# Substitutions in a nanobody against a Nostoc GIY-YIG nuclease family protein

The target was a GIY-YIG nuclease family protein from Nostoc: MKKNQLAKFYVYLACCANGTLYVGYSQNVEKRIAAHNAGRGGRYTRINRPLTLVATWSFTSRAEAIRMERSLKHLSPEQKLVLASKQTAVSLSNVL

The starting nanobody, numbered sequentially along its chain: EVQLVESGGGLVQPGGSLRLSCAASGFTGRIFFMSWVRQAPGKGLEWIGRILADGITNYNPSLKSLVTISRDNSKNTLYLQMNSLRAEDTATYYCATLVSDPSGLTALAYWGQGTTVTVSS

Predicted structure:
Amino acid sequence: MKKNQLAKFYVYLACCANGTLYVGYSQNVEKRIAAHNAGRGGRYTRINRPLTLVATWSFTSRAEAIRMERSLKHLSPEQKLVLASKQTAVSLSNVL
Amino acid sequence: EVQLVESGGGLVQPGGSLRLSCAASGFTGRIFFMSWVRQAPGKGLEWIGRILADGITNYNPSLKSLVTISRDNSKNTLYLQMNSLRAEDTATYYCATLVSDPSGLTALAYWGQGTTVTVSS
Repeated sequence: MKKNQLAKFYVYLACCANGTLYVGYSQNVEKRIAAHNAGRGGRYTRINRPLTLVATWSFTSRAEAIRMERSLKHLSPEQKLVLASKQTAVSLSNVL
Repeated sequence: EVQLVESGGGLVQPGGSLRLSCAASGFTGRIFFMSWVRQAPGKGLEWIGRILADGITNYNPSLKSLVTISRDNSKNTLYLQMNSLRAEDTATYYCATLVSDPSGLTALAYWGQGTTVTVSS
């Protein structure tokens, strides 16, 4: 029996222990967060463990996911929070 | 249900002072930080500053001399003290927070509905 599963690409937003927001990209966000928290990320995330997941966005295209990751990294922390929130007076389109 | 309610907005003359409050309730986990953000009419979001769980504050450098953020943990209330107000400080002021869920594995961002400050002679 074969399973056909379309691979998906994810951008994620996490909060580090020091309160800073981290943007990353992965095909498996849970595994990637676990790797950061096990100290197998870069120095910044290793020093500021643990990371707590805030939001994910899914894409069928790697190129679109990478573009989204780049765009999110340029946003202010507050703009990132608007994109991650469902309970705000500030419209998502006004941030992007 | 998490709720953030800002208050204290209104009309103030240039050079005046105003203290805004953000009453917070319904949290089910750790508060990572609480922030003040404003949006002037027709403009984008402008970060004012934040206070971390340990009480450390960070400010937008362009506003640092005009604002003070504080928190009363016994009331779960965030404050923004603003001094020497100018017409350009006219905006809607929001509080925002990031709070872990009960498991500590995920966190959610919450925003209040805002309080409007108008600085006009």

All structures and outcomes here were computed predictions, and none was checked by experiment.

## Design 1: F32L/F33P

The F32L/F33P variant was predicted to be a far worse binder than the starting nanobody. In CDR1, F32 had rested against target C15 and T52, and F33 against target G19 and L81. The variant could not be placed reliably on the target. Losing two aromatic rings probably removed useful packing, and proline may also have distorted the loop, but these effects could not be separated.

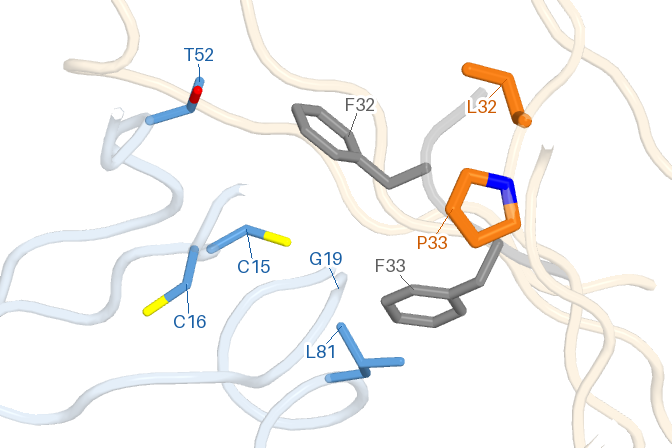
F32L/F33P laid onto the earlier pose, with old side chains in gray, new ones in orange, and target C15, G19, T52 and L81 in blue. Dashes in these pictures mark polar contacts in a single prediction; the text goes by what most predictions agree on, which may be fewer bonds.

## Design 2: L105S/A107M

Here L105S/A107M lowered predicted binding sharply. Both CDR3 residues had made backbone hydrogen bonds with the backbone of L53, in a target strand, and no dependable pose emerged without them. Serine and methionine offer the same backbone groups, so the harm may have come indirectly, through loop shape or crowding by the longer methionine.

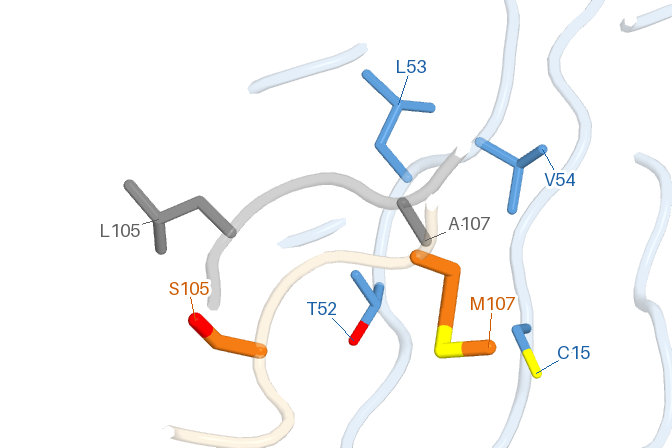
L105S/A107M beside target C15, T52, L53 and V54.

## Design 3: R50S/L98Y/T106W

R50S/L98Y/T106W greatly weakened modelled binding, and the starting nanobody remained the running best. R50 in CDR2 had hydrogen-bonded to the backbone of target G19. In CDR3, L98 had lain against target C15 and V54, and T106 against target L53. The variant's placement was uncertain, and either the shortened residue 50 or the bulky new rings could have been responsible.

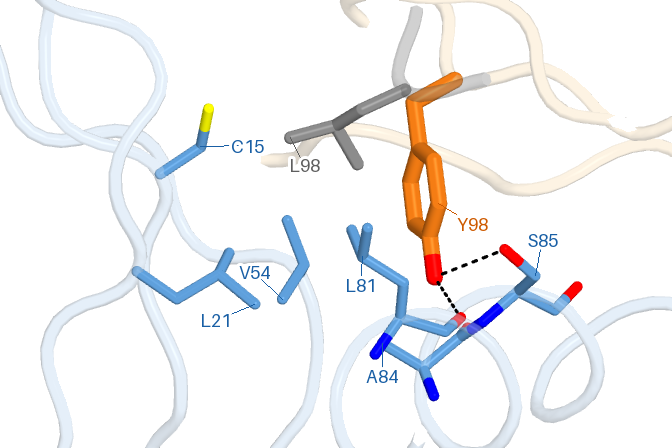
L98Y among target C15, L21, V54 and L81.

## Design 4: F33R/L105Y

Set against the running best, the F33R/L105Y variant was predicted to bind tighter, and both substitutions were carried forward. Where F33 had packed against target G19 and L81, R33 hydrogen-bonded to the G19 backbone and formed a salt bridge with target E78. Arginine's long, positively charged side chain suits a site offering both a backbone carbonyl and a carboxylate. Y105 kept the backbone bond to target L53 and added packing against it.

Elsewhere, binder S35 gained a hydrogen bond and packing with target E78, and binder L52 settled against target G19, while binder R50 lost its bond there. The new polar contacts were a plausible source of the gain, although neither substitution was tested alone.

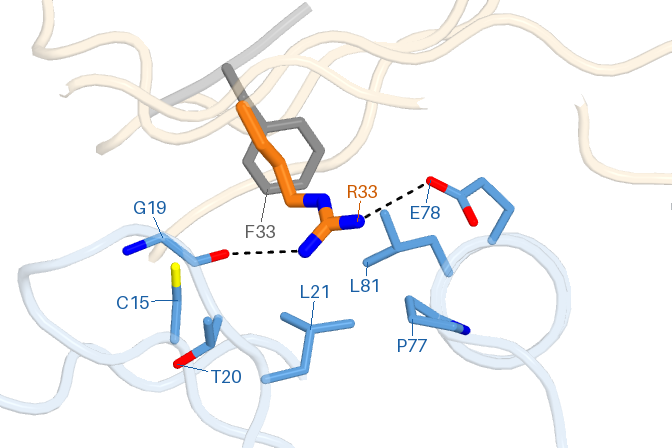
F33R with target G19, L21, E78 and L81.

## Design 5: L98Y/G104Y/A107M

The L98Y/G104Y/A107M variant was computed to be a much poorer binder than the running best. Binder L98 had touched target C15, V54 and L81, G104 had only grazed target T52, and A107 had paired with the backbone of target L53. All three CDR3 residues grew, and the variant found no convincing pose. Crowding seemed likely, though losing glycine's flexibility may also have mattered.

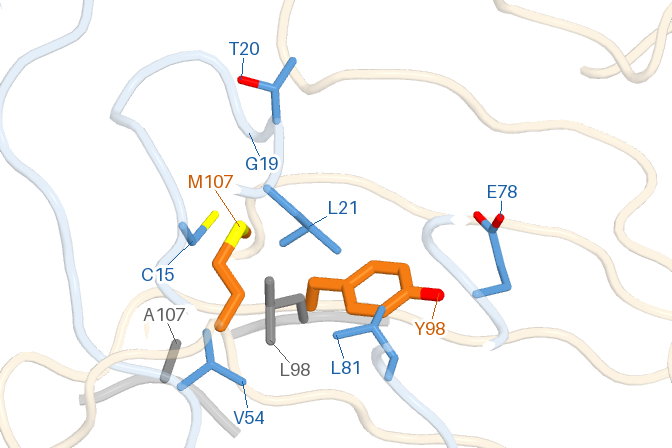
L98Y and A107M laid onto the earlier pose, near target C15, L21, V54 and L81.

## Design 6: F32L

On its own, F32L lowered predicted binding steeply. The CDR1 phenylalanine had packed against target C15 and T52, whereas the leucine variant had no trustworthy placement. Leucine is also hydrophobic, so this site appeared to need something more, perhaps the reach and flat face of a ring.

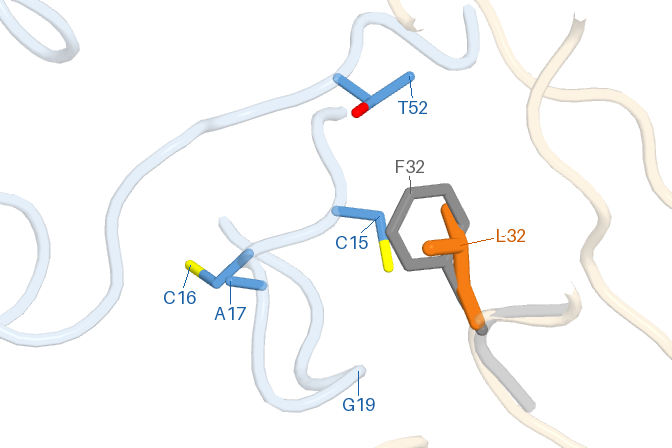
F32L next to target C15, A17, G19 and T52.

## Design 7: S35T/L108S/A109F

S35T/L108S/A109F strengthened predicted binding to the target and became the running best. In CDR3, F109 met target L81 as alanine had, but with a larger nonpolar surface to offer. Position 108 made no lasting contact as either leucine or serine. In CDR1, T35 kept serine's packing against target E78 but lost its hydrogen bond, while framework W47 gained one to that glutamate.

Binder V37 and W111 lost their packing against target E78 and L81, respectively. Better coverage of L81 by F109 could have outweighed these losses, but the credit belonged to the three substitutions together.

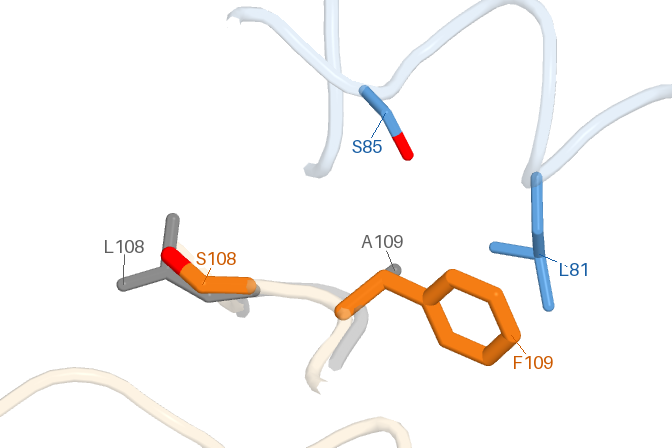
L108S and A109F with target L81 and S85.

## Design 8: R33Q

Compared with the running best, the R33Q variant was expected to bind far more weakly. Arginine's hydrogen bond to target G19 and salt bridge with target E78 disappeared, and glutamine merely brushed target G19 and L81. The nanobody shifted, and its framework W111 gained a hydrogen bond to target S85. Being shorter and neutral, glutamine presumably could not bridge arginine's two partners.

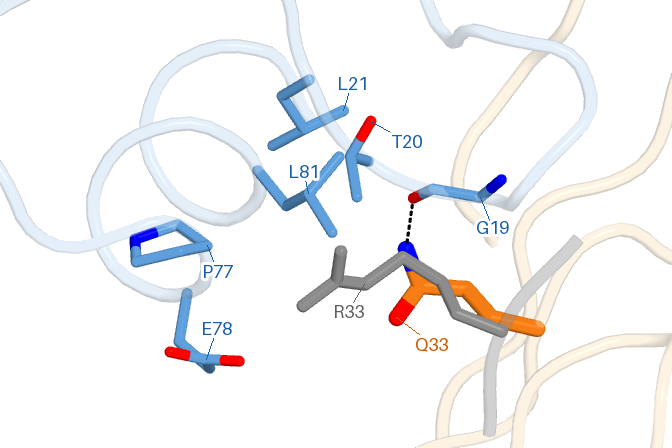
R33Q near target G19, E78 and L81.

## Design 9: T35N

The T35N variant was predicted to be about as good a binder as the running best, so T35 stayed. Asparagine lay against target E78 just as threonine had. Binder R33 added packing against target G19, and the backbone of binder G104 gained a hydrogen bond to target T52. These extra contacts brought no clear benefit, and position 35 seemed to accept either small polar side chain.

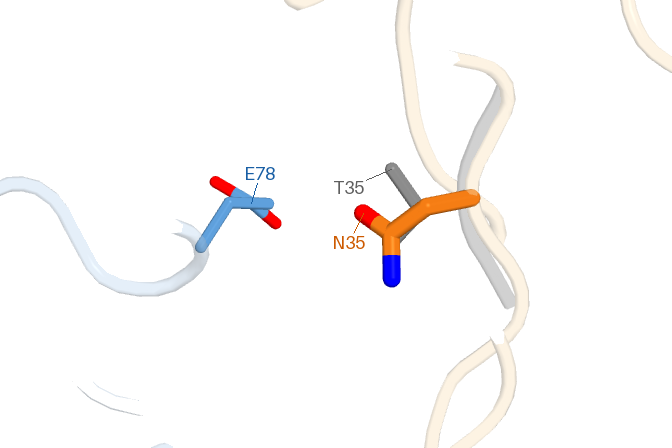
T35N beside target E78.

## Design 10: R33F/Y105L/F109S

Here R33F/Y105L/F109S kept modelled binding roughly steady, and the running best was retained. F33 traded arginine's polar bonds for packing against target G19 and L81, and L105 lost the backbone pairing with target L53. S109 packed against target L81 and A84, hydrogen-bonded to the backbones of target L81 and S85, and made backbone-to-backbone bonds with target A84 and K86.

The pose moved, bringing framework V37 and L45 against target E78. Binder W47 exchanged its earlier E78 contacts for a backbone hydrogen bond, and binder R30 lost its bond to target A17. The new arrangement apparently compensated for the missing salt bridge.

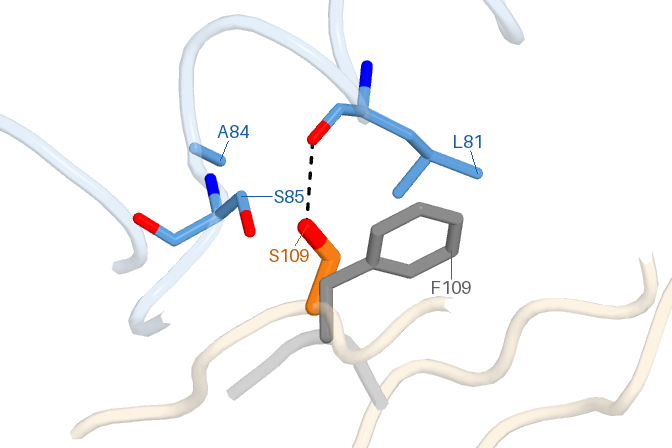
F109S with target L81, A84 and S85.

## Design 11: L98N

L98N severely weakened predicted binding to the target. Leucine had sat against target C15, V54 and L81, a nonpolar patch spanning strands and a helix, and the variant could not be positioned with confidence. Asparagine is close to leucine in size but polar, and burying its amide without hydrogen-bond partners would probably have been costly.

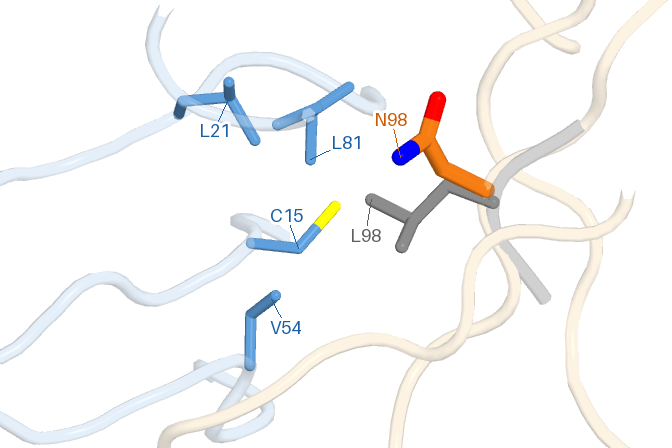
L98N laid onto the earlier pose, among target C15, L21, V54 and L81.

## Design 12: T35S/Y105L/F109S

Relative to the running best, the T35S/Y105L/F109S variant was computed to bind much more weakly. Binder T35, Y105 and F109 had contacted target E78, L53 and L81, respectively, and no reliable pose remained. Design 10 had tolerated the same two CDR3 substitutions, but with F33 and T35 in place of R33 and S35. Their effect therefore seemed to depend on CDR1, in a way the contacts did not explain.

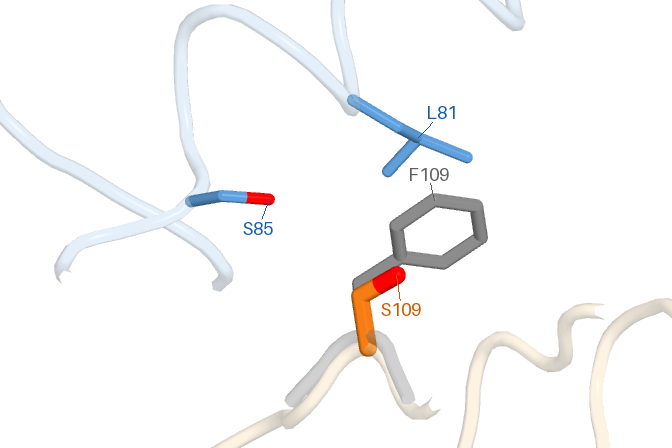
F109S laid onto the earlier pose, beside target L81 and S85.

## Design 13: R33N

The R33N variant was predicted to be a far worse binder than the running best. Arginine had linked the backbone of target G19 with the side chain of target E78, while asparagine left the placement unresolved. Like glutamine, it probably supplied neither arginine's reach and charge nor the packing surface of phenylalanine.

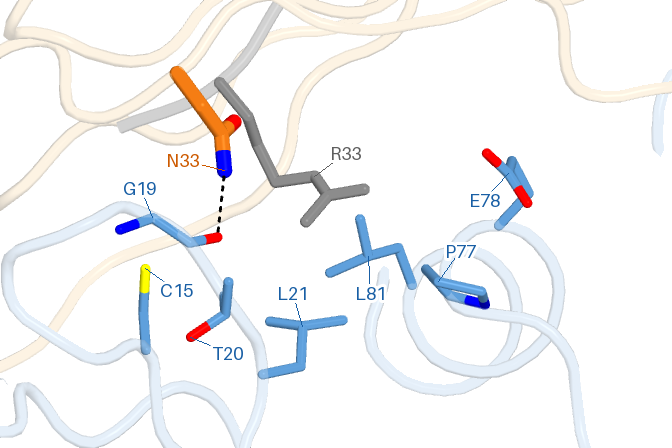
R33N with target G19, L21, E78 and L81.

## Design 14: F32I/T106Q

Here F32I/T106Q lowered computed binding by a wide margin. I32 scarcely reached target C15 and T52, where phenylalanine had packed, although Q106 made fuller contact with target L53 than threonine had. The pose shifted, and the binder lost R30's hydrogen bond to target A17, R33's salt bridge with target E78 and L98's packing against target L81. Given design 6, the missing ring was the likelier cause, but T106Q could not be cleared.

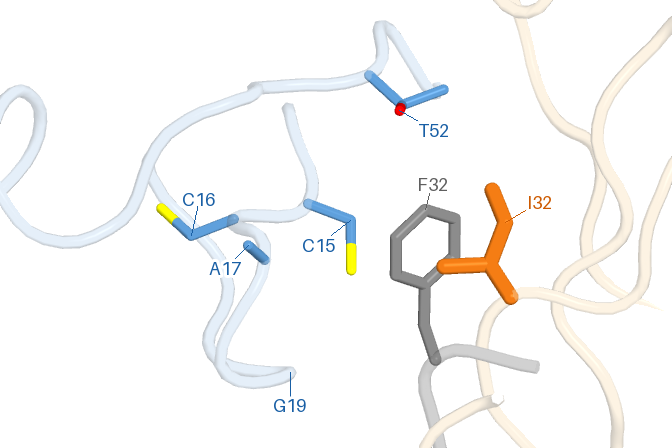
F32I near target C15, A17, G19 and T52.

## Design 15: L98I/T106N

L98I/T106N greatly weakened expected binding to the target. L98 had covered target C15, V54 and L81, whereas T106 had only skimmed target T52 and L53. The variant gave no credible pose. Isoleucine branches closer to the backbone than leucine and may have fitted the patch poorly, though T106N could also have contributed.

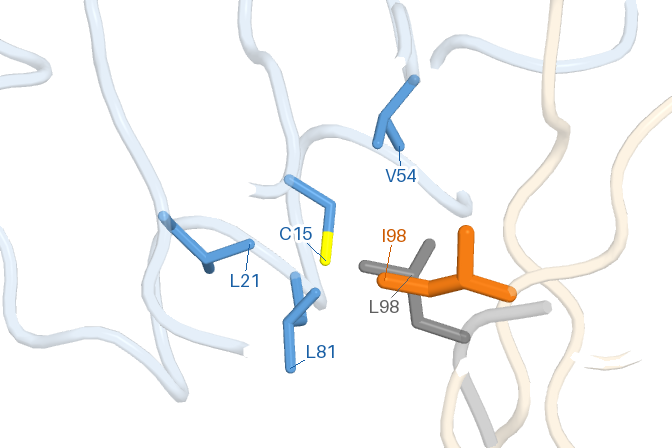
L98I among target C15, L21, V54 and L81.

## Design 16: F109Y

Against the running best, the F109Y variant was predicted to bind tighter, and the substitution was kept. Tyrosine preserved phenylalanine's packing against target L81 and extended it to S85, a turn further along the same target helix. The added hydroxyl may have suited this more polar spot, although no hydrogen bond from it was seen.

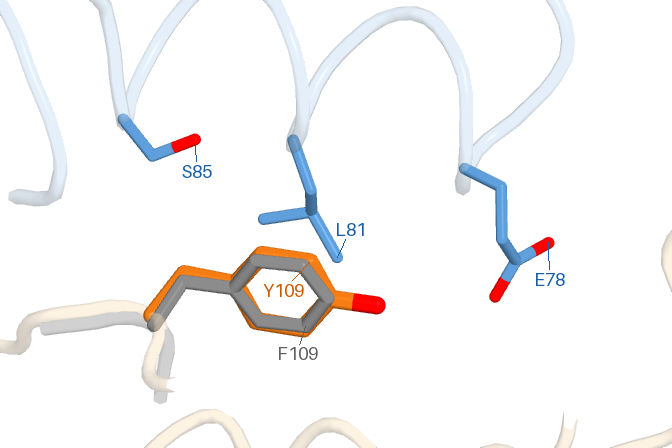
F109Y with target E78, L81 and S85.

## The overall best: F33R/S35T/L105Y/L108S/A109Y

Design 16, which built on designs 4 and 7, was the overall best. It was predicted to bind far better than the starting nanobody, and its interface was modelled with moderate confidence.

Its sequence was: EVQLVESGGGLVQPGGSLRLSCAASGFTGRIFRMTWVRQAPGKGLEWIGRILADGITNYNPSLKSLVTISRDNSKNTLYLQMNSLRAEDTATYYCATLVSDPSGYTASYYWGQGTTVTVSS

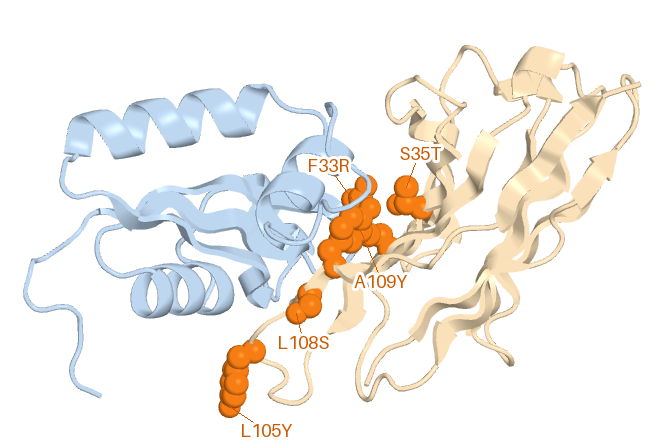
The whole final complex, with the target in pale blue, the binder in pale orange and the side chains that differ from the start as orange spheres.

## What this target wanted from a binder

The predictions favored two hydrophobic anchors on the binder: phenylalanine at 32 against target C15 and T52, and leucine at 98 against target C15, V54 and L81. At binder position 33 they favored arginine, reaching both the target's G19 backbone and E78, although phenylalanine did about as well alongside other substitutions in a shifted pose. At 109, tyrosine lying against target L81 and S85 was preferred to phenylalanine.

Around these residues, the best design paired the backbones of binder Y105 and A107 with target L53 and set framework W47 against target E78. Binder position 35 accepted either threonine or asparagine, and the contribution of S108 was never isolated.

The clearest things to avoid were leucine at 32, a neutral amide side chain at 33 and asparagine at 98, since each alone sharply reduced predicted binding. Isoleucine at 32, tyrosine or isoleucine at 98, methionine at 107 and replacements for T106 also appeared only in far worse designs, but always with other substitutions, so the case against each was less direct.